A proline in one loop of the target, a DUF1844 domain-containing protein from Desulfovibrionales, is the meeting point for side chains from two helices of this 86-residue minibinder. The site continues across a largely hydrophobic helical face to another proline-bearing loop. All structures and binding effects described here come from computation, not measurement.

Target sequence: MTDEGKSGCGCGGARGDATPQMPQVTFSTFILSLASSALVQLGEVPDPDTGRISENLLMGKHTIDVLTMLQDKTRACIDDDERRLLDGILYELRMKYVVKAK

Starting binder: SKLAKRLLKKIAIRKLEEAGGDRKYIFFVIFVTVMEFRSIIDALKAAGEPEDAEILAELEEMSMIEALTDVHRVVRDYHRELAAQQ

This is the structural model for those sequences.
């Protein structure tokens, strides 16, 4: 199967998308995505869509509450690395929230 | 740690260049960068080489929240610089 490479440069299908390597969908990548959202909502990092820093503390607290619910629901089934990640994330996000809410 | 920040920036810039600076991949770049950073730490731990212990300790000083924060800012700076070139 060697002879297709020359022809079709202007006619071929667009199969060669240069897409960044996607992270595997795991508990840890999901937790990191929620942590990222909380950081944006707490005004700790720029919003990737606008490049600007803003605060929505109600949404930030809501995202922290989602992570808390996940911590409670998964306590019996996550491994030690996942638990350390989630515990550390929640500790730091809660501290940032408290500072912002004062 | 300075070492962890340099590693994160190098990974992030490479991922941003691979995405062609396309803003629709911003979140994917952030997550892939942090996951690759974590994967490097995990690989050093799994190898267990004594000469890596000091490097591993420096990398582990950075929490995942700090890593996310740092990468978010690297990505924002990259896109601001790219926009300024237009």
């Amino acid at each position: 199967m060697t002879d297709e490479g020359k022809s079709g440069c202007g006619c071929g299908g667009a199969r060669g998308d240069a897409t960044p390597q996607m992270p595997q969908v795991t508990f840890s990548t999901f937790i990191l995505s929620l942590a990222s959202s909380a950081l944006v909502q707490l005004g700790e990092v720029p919003d990737p869509d606008t490049g600007r820093i803003s605060e929505n503390l109600l949404m930030g607290k809501h995202t922290i509450d989602v992570l808390t619910m996940l911590q409670d629901k998964t306590r019996a089934c996550i491994d030690d690395d996942e638990r350390r990640l989630l515990d550390g994330i929640l500790y730091e996000l809660r501290m940032k929230y408290v500072v912002k809410a004062k | 740690s300075k070492l962890a920040k340099r590693l994160l920036k190098k990974i992030a810039i490479r991922k941003l260049e691979e995405a062609g600076g396309d803003r629709k991949y911003i979140f994917f770049v952030i997550f892939v960068t942090v996951m690759e950073f974590r994967s490097i730490i995990d690989a050093l731990k799994a190898a267990g080489e004594p000469e890596d212990a000091e490097i591993l300790a420096e990398l582990e000083e950075m929490s995942m929240i700090e890593a996310l924060t740092d990468v978010h800012r690297v990505v924002r700076d990259y896109h601001r610089e790219l926009a300024a070139q237009q």

That first proline is the target's Pro48. Each design below makes one mutation in the running best, which is initially the starting binder.

The first design has tyrosine in place of Phe31, a helix 2 residue lying against the target's Leu32, Ser33 and Ser36. Modelled in complex, it is seemingly no different as a binder. Tyrosine retains only the Ser33 contact, and its added hydroxyl appears to offer nothing useful.

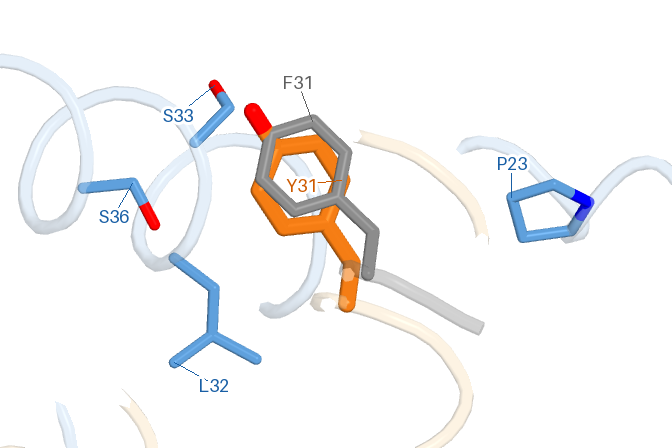
Tyrosine (orange) in place of Phe31 (gray), with target residues Pro23, Leu32, Ser33 and Ser36 in blue. Each close-up shows one of several predicted models, with close polar atoms joined by dashes; the text goes by what most predictions agree on, which may be fewer bonds.

Serine in place of Leu68 changes a helix 4 side chain that meets the target's Leu32, Ala35 and Leu39. The predicted complex is far looser than with the running best. No reliable binding arrangement emerges, but a small polar residue presumably cannot cover this hydrophobic patch.

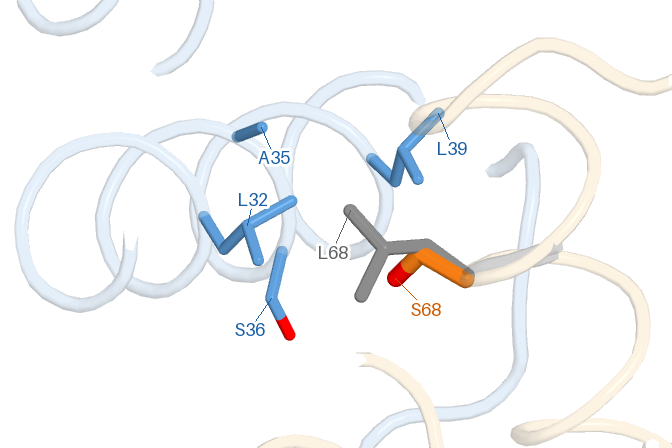
Serine in place of Leu68, overlaid on the earlier design's pose beside target Leu32, Ala35, Ser36 and Leu39.

Consider histidine in place of Phe27, which rests on the target's Pro48 from helix 2. It is predicted to help binding, and this design becomes the running best. Histidine keeps a ring against Pro48 and adds a hydrogen bond to the target's Asp49, while the binder's Ile30 also reaches Pro48. A polar ring probably suits this pairing of proline and acid.

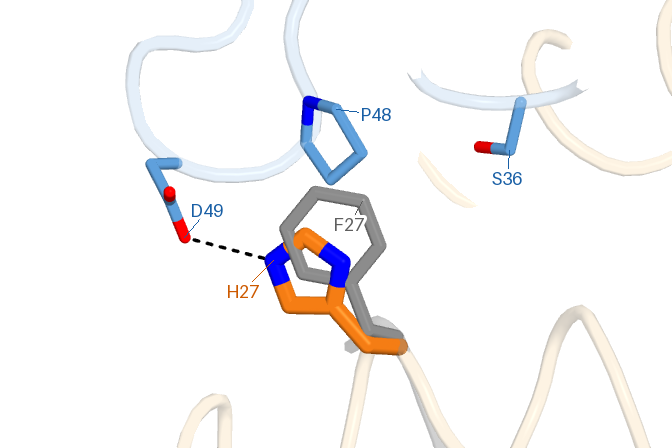
Histidine in place of Phe27, with target Ser36, Pro48 and Asp49.

Histidine in place of Arg73 alters a helix 4 residue that hydrogen-bonds to the backbone of the target's Glu44. The modelled variant seems to bind about as well, so arginine stays. Histidine touches the target's Pro46 instead, and the binder's Arg76 leaves target Gly51, apparently an even trade.

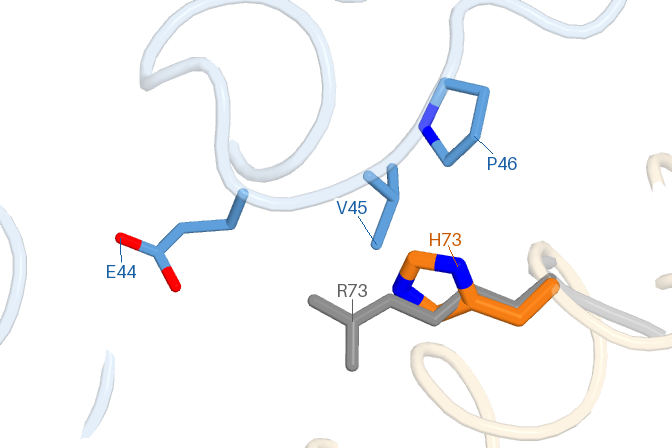
Histidine in place of Arg73, with target Glu44, Val45 and Pro46.

Next comes tryptophan in place of Tyr25, a binder loop residue lying along the target's Thr19 and Pro20. The computed complex is likely no tighter or looser than before. Tryptophan touches the same residues, suggesting that its extra ring surface goes unused.

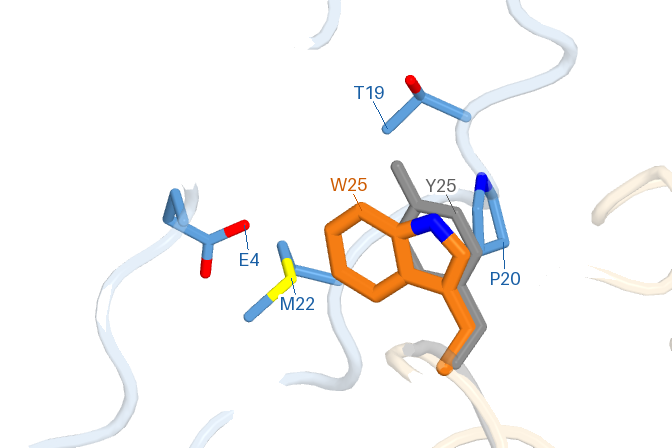
Tryptophan in place of Tyr25, with target Thr19, Pro20 and Met22.

Take aspartate in place of His27, the binder's partner for target Pro48 and Asp49. It is predicted to hurt binding. Aspartate only grazes Pro48 and makes no bond to Asp49; the binder's Ile30 and His72 also lose Pro48, and Arg73 loses its bond to target Glu44. Removing the ring probably unsettles this region, perhaps aggravated by repulsion from Asp49.

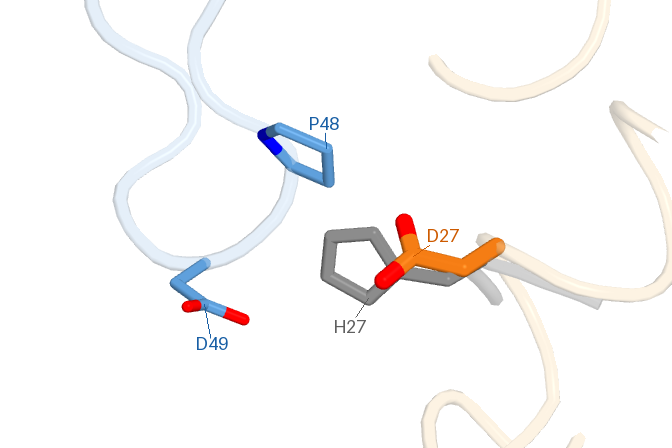
Aspartate in place of His27, with target Pro48 and Asp49.

Isoleucine in place of Arg38 changes a helix 2 residue that hydrogen-bonds to the target's Ser28 and the backbone of its Asp81. Modelled with the target, this is seemingly a weaker binder. Isoleucine makes no lasting contact, probably because it lacks both arginine's reach and its hydrogen-bond donors.

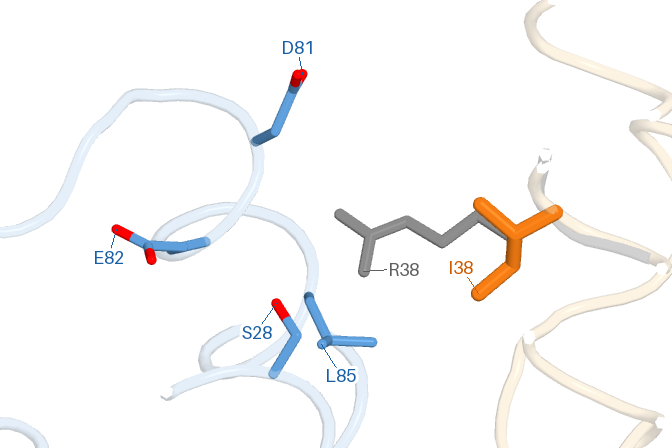
Isoleucine in place of Arg38, with target Ser28, Asp81, Glu82 and Leu85.

Phenylalanine in place of Ser63 falls in the loop before helix 4, where serine hydrogen-bonds to the target's Glu92. The complex is expected to be far looser than with the running best. The ring lies against Glu92 without that bond, and contacts shift along helix 2, where Arg38 loses target Ser28. A bulky nonpolar group is probably a poor neighbour for the carboxylate.

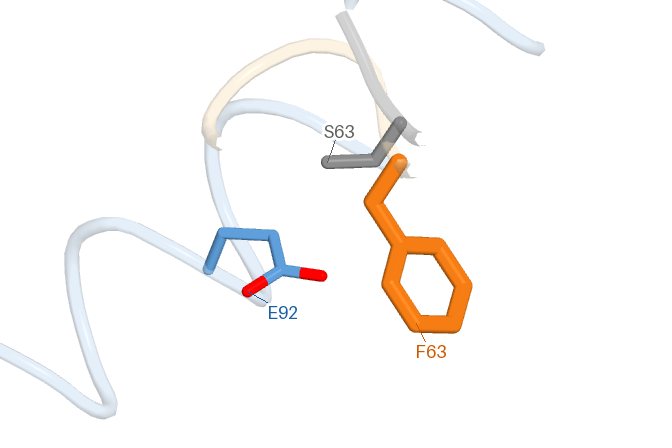
Phenylalanine in place of Ser63, with target Glu92.

Now consider proline in place of His27, again replacing the ring that engages the target's Pro48 and Asp49. Predicted binding suffers. Proline has no consistent target contact, and the binder's Ile30, His72 and Arg73 lose the same interactions as with aspartate. That shared pattern points to the missing histidine, although proline may also strain the helix.

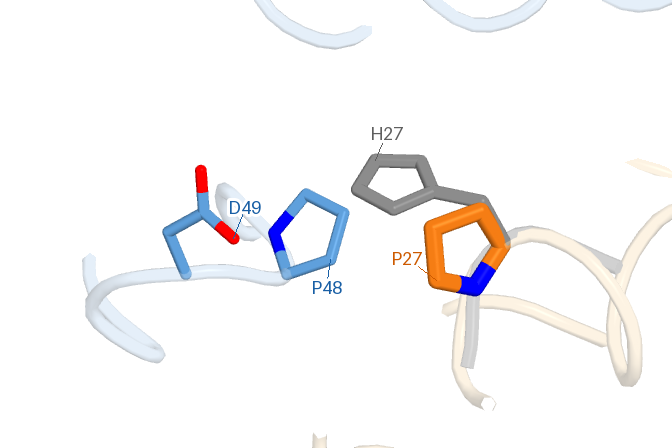
Proline in place of His27, with target Pro48 and Asp49.

Tyrosine in place of Arg23 changes a binder loop residue that hydrogen-bonds to the target backbone at Pro48 and Asp49. The modelled variant appears to bind more weakly. Tyrosine finds no stable partner, and the binder's Arg73 loses its bond to target Glu44, though Tyr25 gains target Met22. The cost may come from releasing the target loop at both places together.

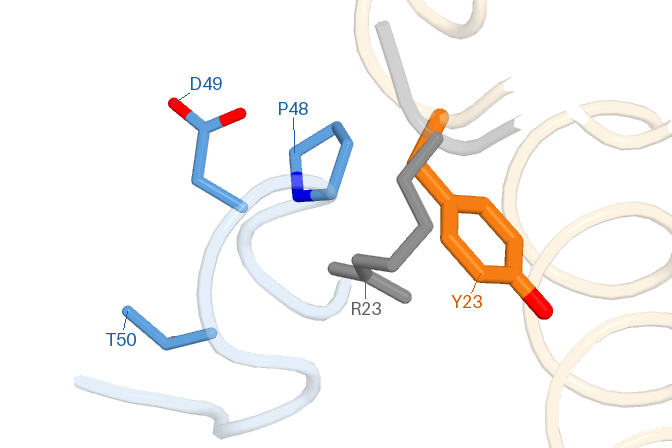
Tyrosine in place of Arg23, with target Pro48, Asp49 and Thr50.

Tyrosine in place of Arg73 revisits the binder's link to the backbone of target Glu44. The predicted complex is tighter, making this the running best, with His27 retained. Tyrosine preserves the hydrogen bond and lies against the target's Val45, Pro46 and Ile53. That nonpolar contact may help, but helix 2 also gains contacts, so the benefit need not depend on the ring itself.

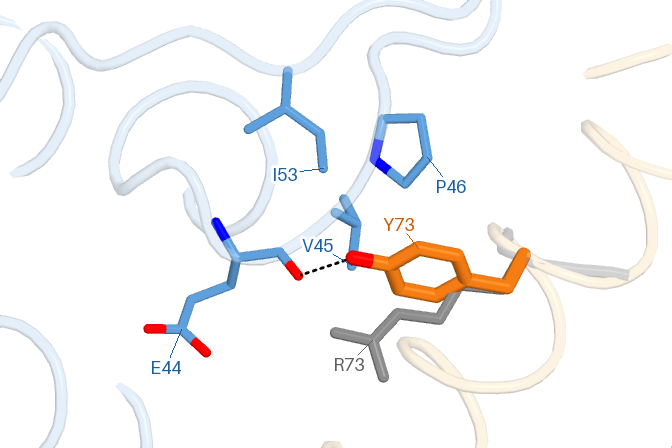
Tyrosine in place of Arg73, with target Glu44, Val45, Pro46 and Ile53.

Tyrosine in place of Arg23 returns in this new background, where arginine bonds only to the backbone of target Asp49. It leaves predicted binding about the same, and arginine stays. Tyrosine again fails to settle on the target, but the binder's Tyr73 keeps its bond to target Glu44. Arg23 may matter less when the loop is held elsewhere.

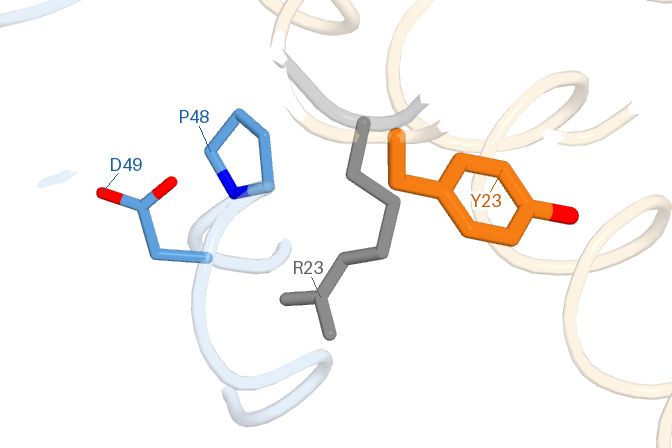
Tyrosine in place of Arg23, with target Pro48 and Asp49.

Glycine in place of Leu68 removes a binder side chain now touching the target's Ala35, Ser36 and Leu39. As modelled, this is seemingly a far weaker binder, and it cannot be placed on the target with confidence. As with serine, the likely cause is lost hydrophobic bulk; glycine may also destabilize helix 4.

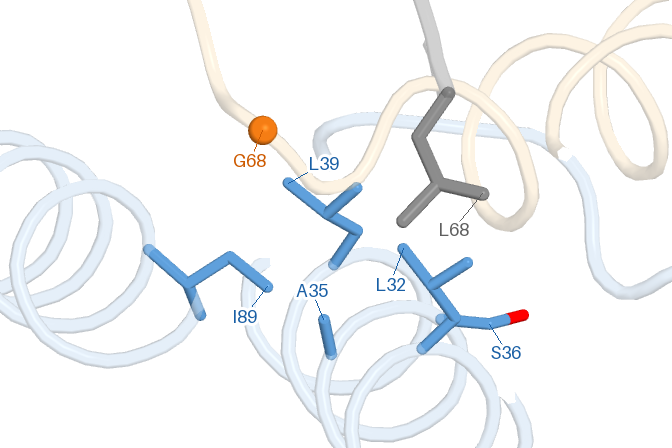
Glycine in place of Leu68, overlaid on the earlier design's pose beside target Leu32, Ala35, Ser36 and Leu39.

Valine in place of His72 alters a helix 4 residue that hydrogen-bonds to the target's Ser36 and nestles against its Val45 and Pro48. The computed complex is likely looser than with the running best. Valine reaches only Val45. Short and nonpolar, it seems unable to bridge the target's helix and loop as histidine does.

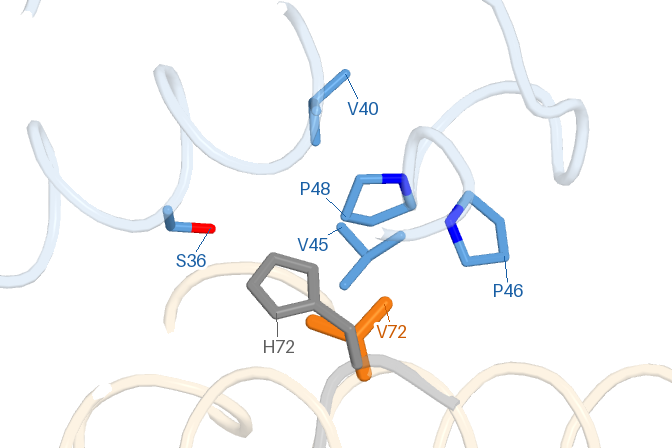
Valine in place of His72, with target Ser36, Val45 and Pro48.

Further along helix 4 is lysine in place of Arg76, which touches the target's Pro46 and Gly51. It makes little difference to predicted binding. Lysine keeps Pro46 and gives up Gly51, suggesting that another long, positively charged side chain is adequate here.

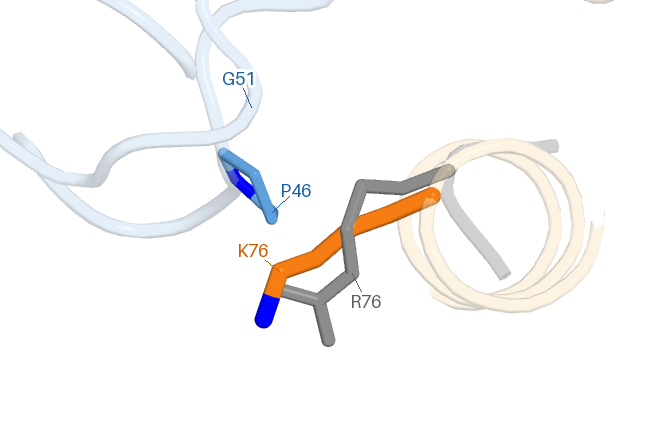
Lysine in place of Arg76, with target Pro46 and Gly51.

Isoleucine in place of Phe31 replaces the binder ring now resting on the target's Leu32 and Ser33. Modelled in complex, it is seemingly a far stronger binder and becomes the running best. Isoleucine keeps those contacts and adds target Pro23 and Thr29. Binder helix 1 also engages: Lys15 hydrogen-bonds to target Gln21, Glu18 bonds backbone to backbone with target Thr19, and Ala19 meets target Pro20. The compact, branched side chain may let the surfaces close better than either aromatic ring does.

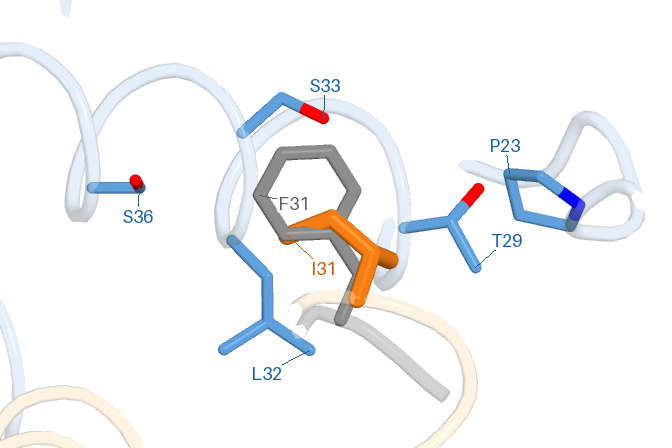
Isoleucine in place of Phe31, with target Pro23, Thr29, Leu32 and Ser33.

Leucine in place of Tyr73 changes the binder residue that bonds to target Glu44 and covers Val45, Pro46 and Ile53. The predicted complex is about as tight as with the running best, which keeps tyrosine. Leucine touches only Pro46, and the contacts do not explain why the losses cost so little.

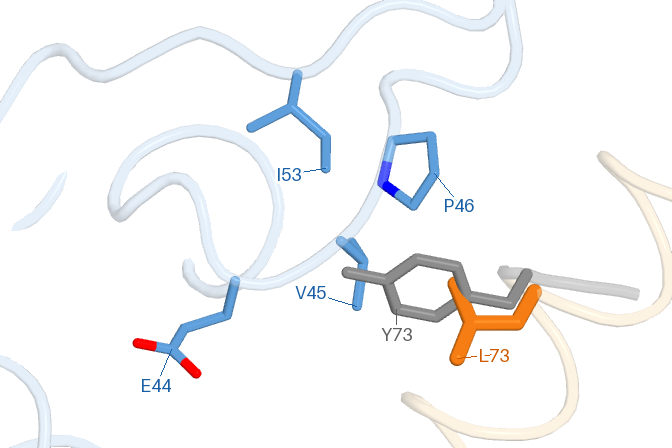
Leucine in place of Tyr73, with target Glu44, Val45, Pro46 and Ile53.

Turn to lysine in place of Ala19, the helix 1 residue against the target's Pro20. Computed binding is essentially unchanged. Lysine holds no target contact, and the hydrogen bonds from binder Lys15 and Glu18 disappear, while Phe28 gains target Gln21 and Met35 gains target Ser28. Helix 1's contacts therefore look dispensable or replaceable.

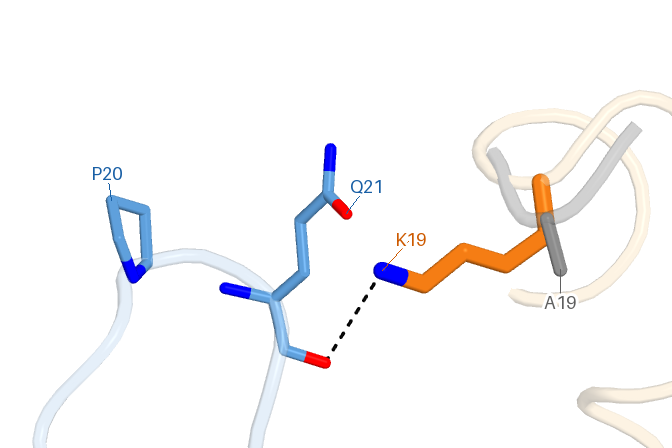
Lysine in place of Ala19, with target Pro20 and Gln21.

Isoleucine in place of Met64 sits at the start of helix 4, where methionine meets the target's Leu85. The modelled variant is seemingly no different as a binder. Isoleucine also meets Leu85, so either hydrophobic side chain appears to serve.

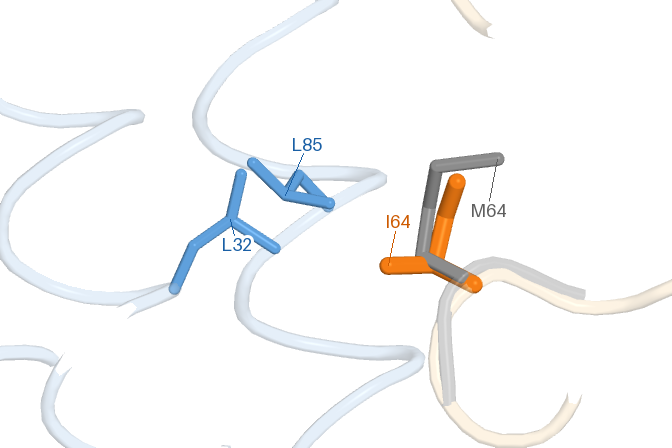
Isoleucine in place of Met64, with target Leu32 and Leu85.

The best design overall carries histidine in place of Phe27, isoleucine in place of Phe31 and tyrosine in place of Arg73. It is predicted to bind far better than the starting binder, through a confidently modelled interface.

Final binder: SKLAKRLLKKIAIRKLEEAGGDRKYIHFVIIVTVMEFRSIIDALKAAGEPEDAEILAELEEMSMIEALTDVHYVVRDYHRELAAQQ

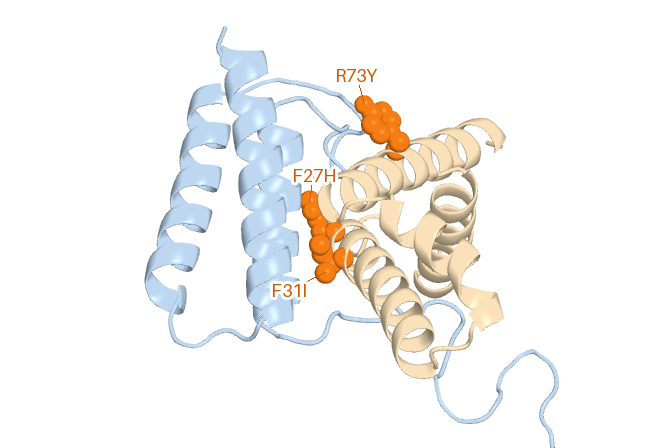
The whole final complex, with the target pale blue, the binder pale orange and its His27, Ile31 and Tyr73 side chains as orange spheres.

Against the target's helical face, the predictions favor well-fitted aliphatic side chains: binder Leu68 beside target Ala35 and Leu39, and binder Ile31 among target Pro23, Thr29, Leu32 and Ser33. Around the target's Pro48 they favor rings that also hydrogen-bond, with binder His27 reaching target Asp49 and binder His72 reaching target Ser36. Polar links from binder Ser63 to target Glu92 and from binder Arg38 to the backbone of target Asp81 also look worth keeping.

At binder position 73, tyrosine is favored over arginine, although leucine does about as well once Ile31 is present. Arg23 matters in one background and little in another, and positions 19, 25, 64 and 76 tolerate the replacements tried. The predictions argue against aspartate or proline at 27, isoleucine at 38 and valine at 72, and most strongly against shrinking Leu68 or putting a bulky nonpolar ring at 63.